Engineer: The surface this nanobody covers spans a helix, neighbouring strands and loops on a DUF4468 domain-containing protein from Eudoraea.

The target sequence is MLKTIIFFYLALMVFTGSAQRQENQKLVLSIYEYVEMLENKSDWDSIVEFQLLNYTSRGAHLSSFFEKDEIQKLSLKASGENTTLEKYFYLKDGKLIYFSEKSYDLPYNEGDEDKVPTRILDYETKCYFDEQRLFQQLEQDELNSNSTEIYLKEMGNSILEDLEHLKAAIIEKY

The starting binder is DVQLQASGGGSVQAGGSLRLSCVASQNISREARIGWYRQVPGSQRERVALIFRGASSYAGSVEGRFTISRDNAKNSIYLQMNNLKPEDSAVYYCRAYKDDSYWGQGTQVTVSS

Analyst: Numbering runs sequentially along each chain, without an antibody scheme. All structures and binding outcomes here are computed, not measured.

Engineer: What happens with binder replacements R to N at position 33 in CDR1, plus F to Y at position 52 and R to Y at position 53 in CDR2?

Analyst: The predicted effect is strongly negative. In the parent sequence, R33 forms a salt bridge with target E101, R53 pairs with target E154 and E161, and F52 rests on the helix. The mutant has no reliable placement, perhaps because this acidic surface loses two positive partners.

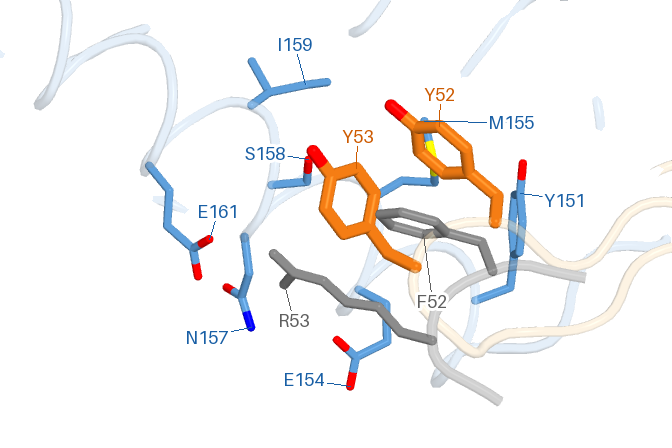
F to Y at position 52 and R to Y at position 53 on the parent pose, with old side chains gray, new ones orange and target residues, including E154 and E161, blue. These views use one predicted model apiece and draw its polar contacts as dashes; only those that persist from model to model count as bonds in the text.

Engineer: And R to G at position 33 with Y to R at position 58?

Analyst: That comes out far behind in the prediction. Glycine cannot keep the bridge to target E101, whereas binder Y58 only grazes target N146. Position 33 is the likelier cause, though no dependable pose emerges.

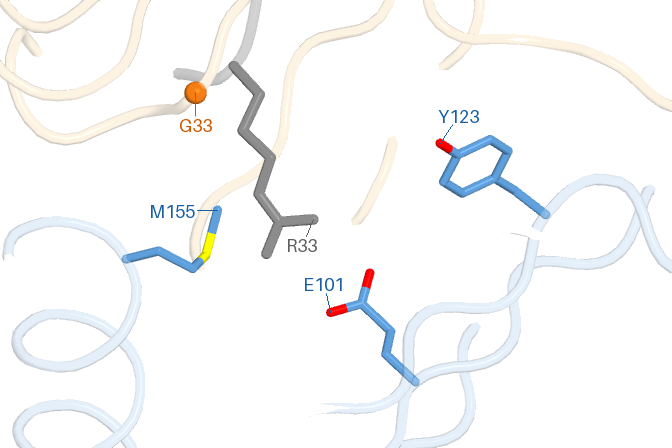
R to G at position 33, beside target E101, Y123 and M155.

Engineer: What about A to G at position 55, S to D at position 57 and Y to Q at position 97?

Analyst: This mutant is much less likely to bind, by the model. The parent's A55 and S57 lie against target Y151, while Y97 in CDR3 touches target L85 and hydrogen-bonds to E101. Shrinking two side chains may cost packing, but the new arrangement is uncertain.

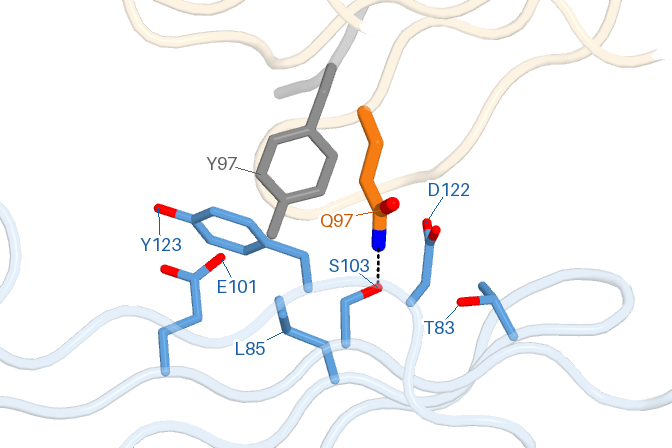
Y to Q at position 97, near target L85, E101 and Y123.

Engineer: How about R to K at position 33 and R to A at position 53?

Analyst: The pair is predicted to be very damaging, leaving no trustworthy pose. Lysine keeps the charge that faces target E101, with shorter reach, while alanine cannot bridge to target E154 or E161. Either could be responsible.

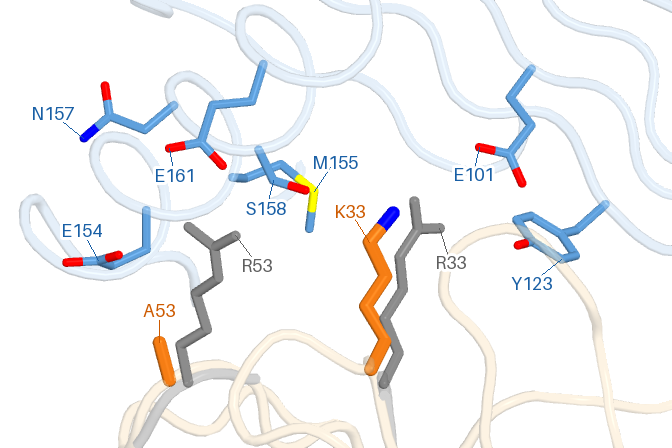
R to K at position 33 and R to A at position 53, with target E101, E154 and E161.

Engineer: Take S to D at position 57, K to R at position 98 and D to Y at position 99.

Analyst: The predicted effect is positive, and this becomes the parent sequence. D57 keeps serine's hydrogen bond to target S147 and adds one to the backbone of T148. Position 98, previously without a steady partner, bonds through its backbone to target Y123. Y99 retains contact with target T56, reaches L85 and makes a backbone bond to S103. Binder Y97 loses its bond to target E101, but the additions plausibly outweigh that. No replacement earns the credit alone.

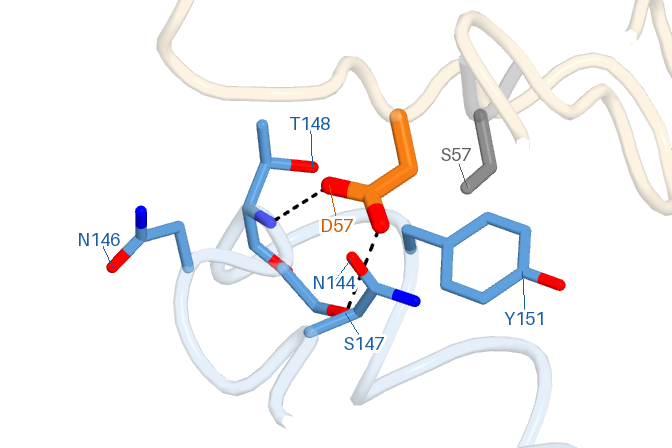
S to D at position 57, beside target S147, T148 and Y151.

Engineer: Then D to E at position 57 and Y to D at position 99?

Analyst: These are predicted to be tolerated, with no real gain, so the parent sequence stays. The longer E57 still bonds to target S147 and trades T148 for N144. D99 gives up target L85 and moves its backbone bond from S103 to T83. The exchanges may roughly cancel.

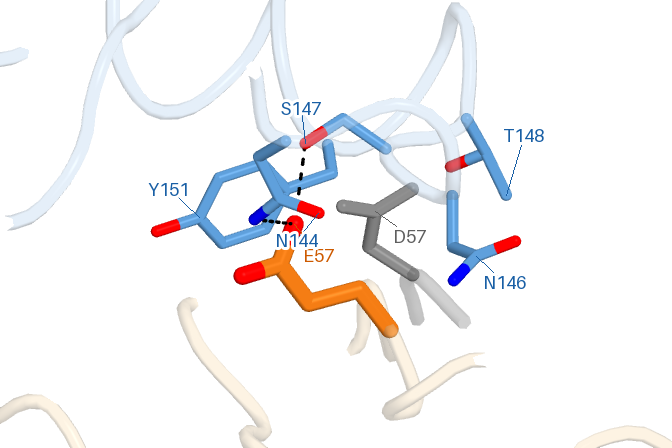
D to E at position 57, near target N144, S147 and T148.

Engineer: Consider R to N at position 33, R to P at position 53 and Y to N at position 97.

Analyst: The mutant falls far behind in the prediction and sits differently. N33 bonds to target S158 in place of salt bridges to E101 and E139. P53 loses the bridge to target E161, and N97 leaves target Y123 and E139. Lost charge pairing is again a plausible cause.

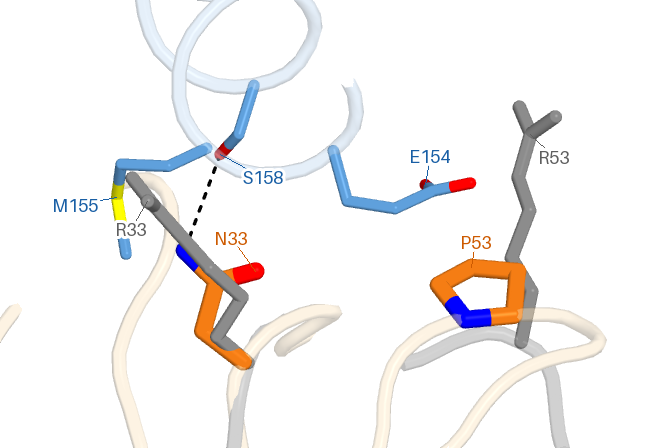
R to N at position 33 and R to P at position 53, with the parent laid onto the new pose by target E154, M155 and S158.

Engineer: What of F to Y at position 52, A to G at position 55 and D to V at position 100?

Analyst: Binding is far less likely, by the model, and the placement is unresolved. Valine cannot copy aspartate's hydrogen bond to target T83, glycine removes a methyl from target I150 and Y151, and tyrosine's hydroxyl may fit poorly near target M155.

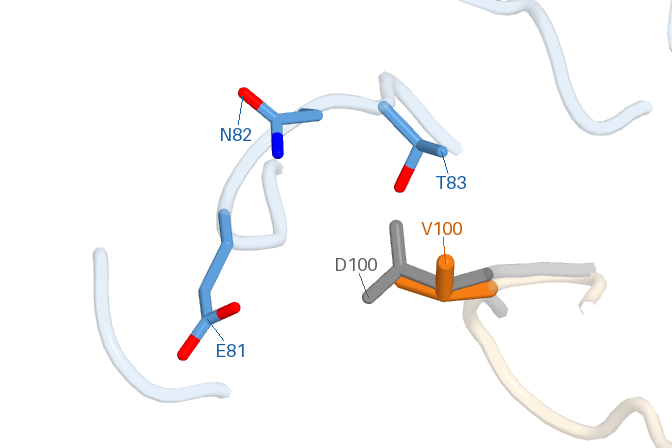
D to V at position 100 on the parent pose, beside target E81, N82 and T83.

Engineer: And I to P at position 51 with Y to R at position 99?

Analyst: The predicted effect is sharply negative, with no settled pose. Binder I51 has no lasting target contact, but proline could distort the backbone leading into CDR2. Arginine also replaces a ring that rests on target T56 and L85.

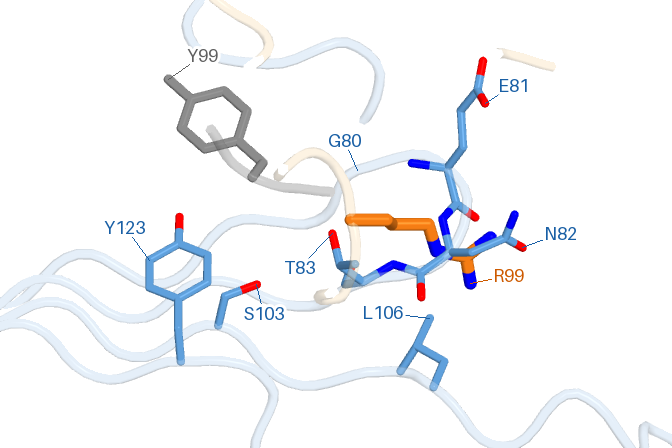
Y to R at position 99 on the parent pose, near target T83, S103 and Y123.

Engineer: Suppose F to L at position 52, R to Y at position 98 and Y to D at position 99.

Analyst: That is predicted to be severely damaging. No reliable complex emerges, but the rings against target M155 and L85 both disappear. Since D99 is tolerated in another mutant, suspicion leans toward positions 52 and 98.

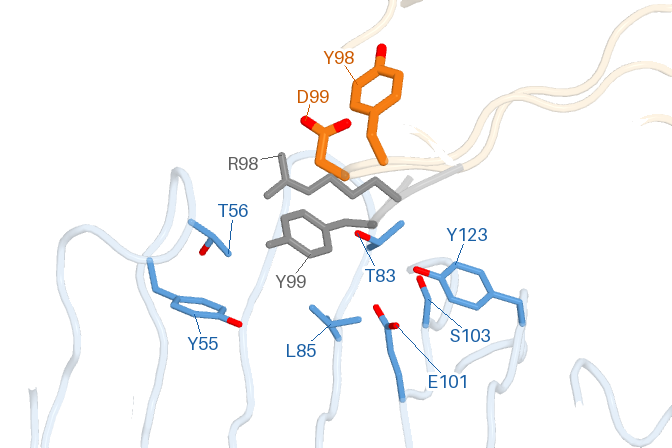
R to Y at position 98 and Y to D at position 99 on the parent pose, with target T56, L85 and Y123.

Engineer: What about F to I at position 52 and S to A at position 56?

Analyst: This comes out far ahead in the prediction and becomes the parent sequence. I52 keeps contact with target Y151, M155 and S158 but leaves E154, while A56 loses a backbone bond to target T148. Those local losses do not explain the gain. The binder also shifts: R33 leaves target E101 and E139 for S158 and D162, R98 and Y99 also engage target D162, and binder D1 pairs with target R58. The smaller, branched isoleucine may permit this seating, though the two replacements are not separated.

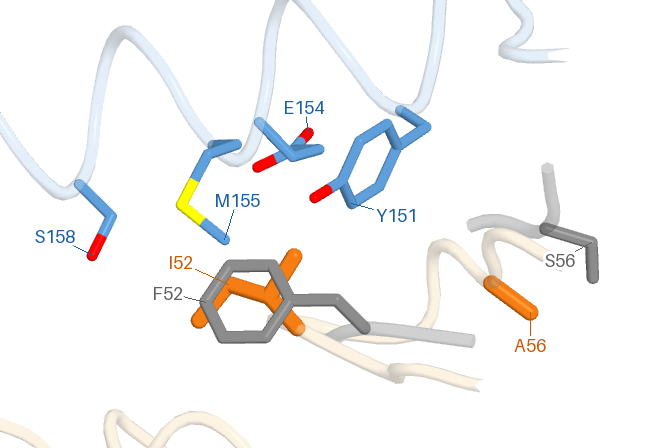
F to I at position 52 and S to A at position 56, beside target Y151, M155 and S158.

Engineer: How do A to P at position 55 and Y to F at position 102 fare?

Analyst: Their predicted effect is heavily negative, and the pose is uncertain. Phenylalanine lacks the hydroxyl that presumably bonds to target S57. Proline may bend the loop where alanine meets target I150, Y151 and E154.

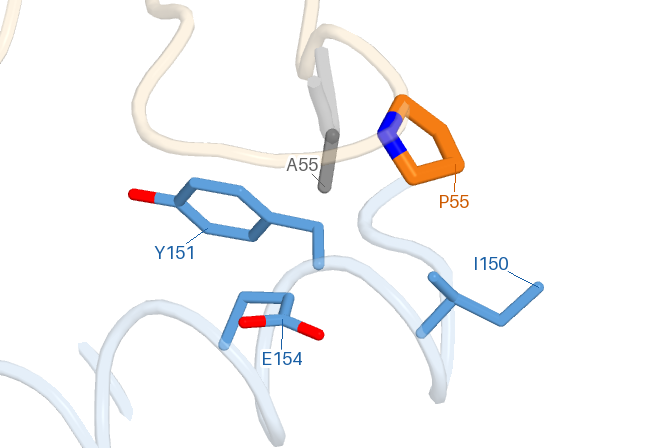
A to P at position 55 on the parent pose, against target I150, Y151 and E154.

Engineer: And R to K at position 98 with D to G at position 100?

Analyst: By the model, that mutant is much less likely to bind. R98 bridges to target D162, and D100 touches target T56 and the backbone of S57. Neither new residue holds a steady contact, and the binder shifts. Keeping the positive charge does not preserve the bridge here.

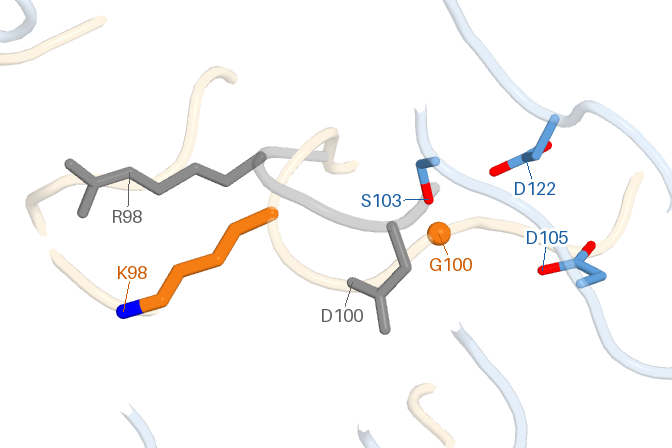
R to K at position 98 and D to G at position 100, with the parent laid onto the new pose by target S103, D105 and D122.

Engineer: Take I to V at position 52 and D to N at position 57.

Analyst: The prediction is about level, so the parent sequence stands. V52 still meets target Y151 and M155, and N57 keeps the bonds to target N144 and S147. Hydrogen bonding seems to matter more than charge at position 57.

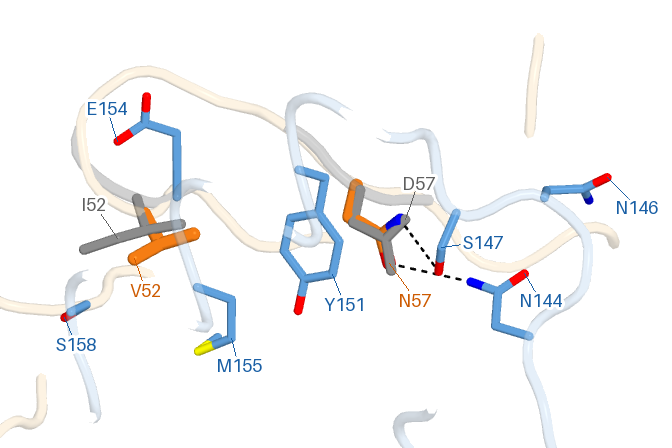
I to V at position 52 and D to N at position 57, with target N144, S147, Y151 and M155.

Engineer: What of Y to W at position 99, D to G at position 100 and S to G at position 101?

Analyst: They are predicted to be highly damaging. Y99 nestles against target Y55 and L76 and bonds to D162 and H165, while its neighbours touch target T56 and L85. Tryptophan may not fit, and two glycines may loosen CDR3, but there is no dependable pose to judge from.

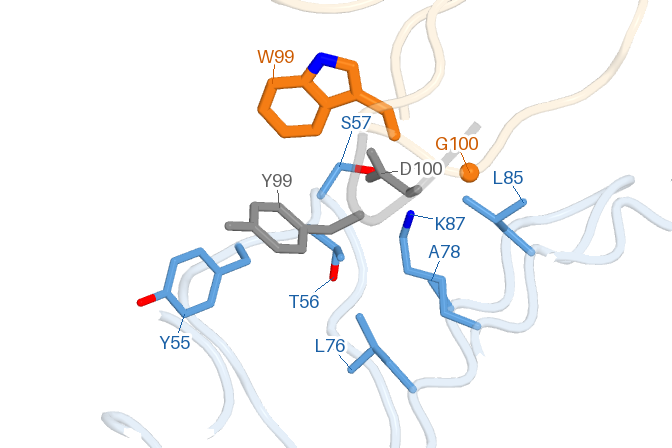
Y to W at position 99 and D to G at position 100 on the parent pose, near target Y55, T56 and L76.

Engineer: Then A to G at position 55 and D to F at position 57?

Analyst: The mutant lands far behind in the prediction, without a clear placement. Phenylalanine cannot supply aspartate's bonds to target N144 and S147, and glycine removes packing against the helix. Every mutant with G55 fares badly, though always with other replacements.

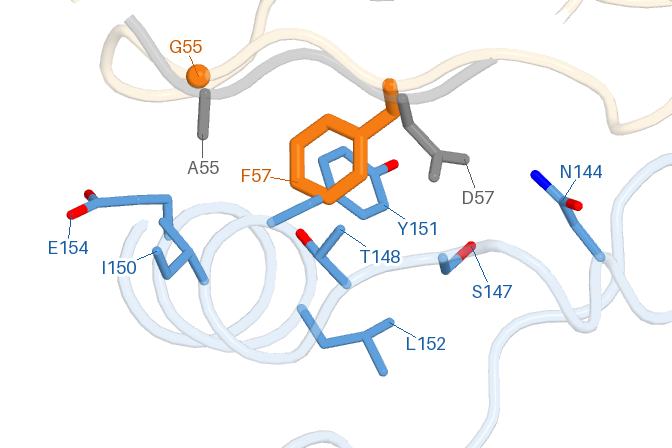
A to G at position 55 and D to F at position 57 on the parent pose, by target N144, S147, I150 and Y151.

Engineer: Consider I to L at position 52 and Y to F at position 97.

Analyst: The predicted effect is strongly negative. L52 keeps target M155 but trades Y151 and S158 for E154, and F97 only brushes target E101, where tyrosine makes firm contact. Branching next to the backbone, shared by isoleucine and valine, may suit position 52, but the lost hydroxyl could matter too.

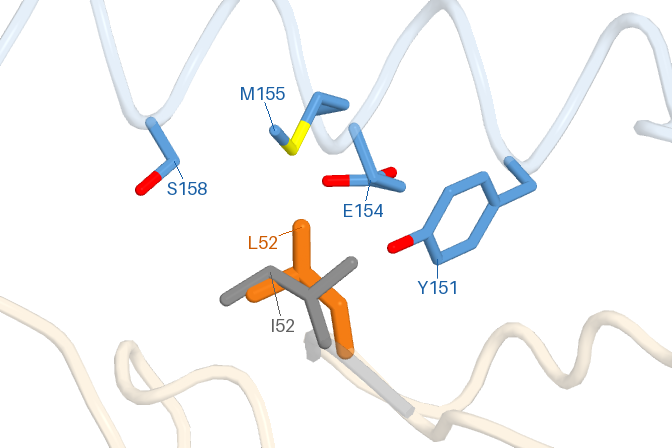
I to L at position 52, beside target Y151, E154, M155 and S158.

Engineer: And R to S at position 33, L to T at position 50 and A to S at position 59?

Analyst: Binding becomes far less likely, by the model. S33 loses arginine's bonds to target S158 and its bridge to D162. T50 stays on target Y151 and adds a hydrogen bond, while position 59 still just grazes target N144. That points toward position 33 without isolating it.

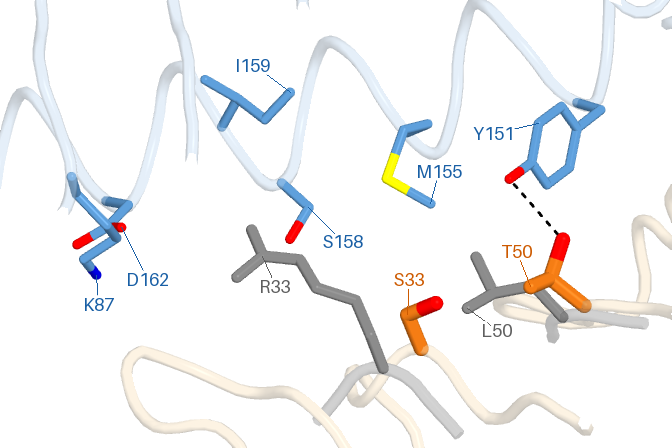
R to S at position 33 and L to T at position 50, with target Y151, S158 and D162.

Engineer: Which design is best overall?

Analyst: The one carrying I52, A56, D57, R98 and Y99, which comes out far ahead of the start in the prediction, with a confidently modelled interface.

Its sequence is DVQLQASGGGSVQAGGSLRLSCVASQNISREARIGWYRQVPGSQRERVALIIRGAADYAGSVEGRFTISRDNAKNSIYLQMNNLKPEDSAVYYCRAYRYDSYWGQGTQVTVSS

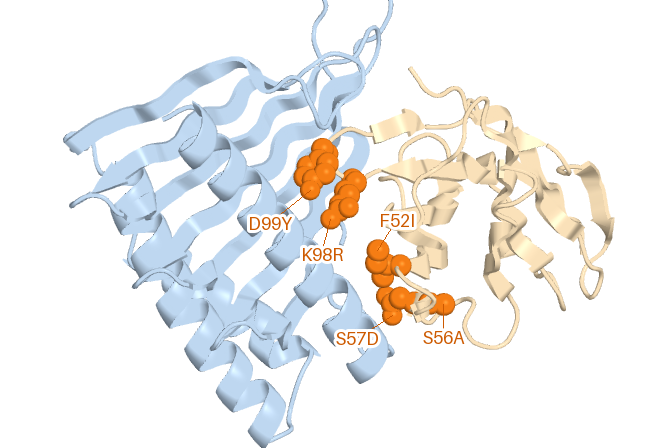
The whole final complex, target pale blue and binder pale orange, with side chains that differ from the start as orange spheres.

Engineer: What does this target want from a binder?

Analyst: The predictions favor arginines at binder positions 33, 53 and 98, facing target E161 and D162. Against target Y151 and M155 they favor isoleucine or valine at 52, with alanine at 55 nearby. Position 57 suits a hydrogen-bonding side chain such as aspartate or asparagine, and CDR3 does best with Y97, Y99, D100 and Y102. They disfavor removing those arginines, putting leucine or tyrosine at 52, and adding glycine or proline to the binding loops. Because every mutant combines replacements, each preference remains an inference.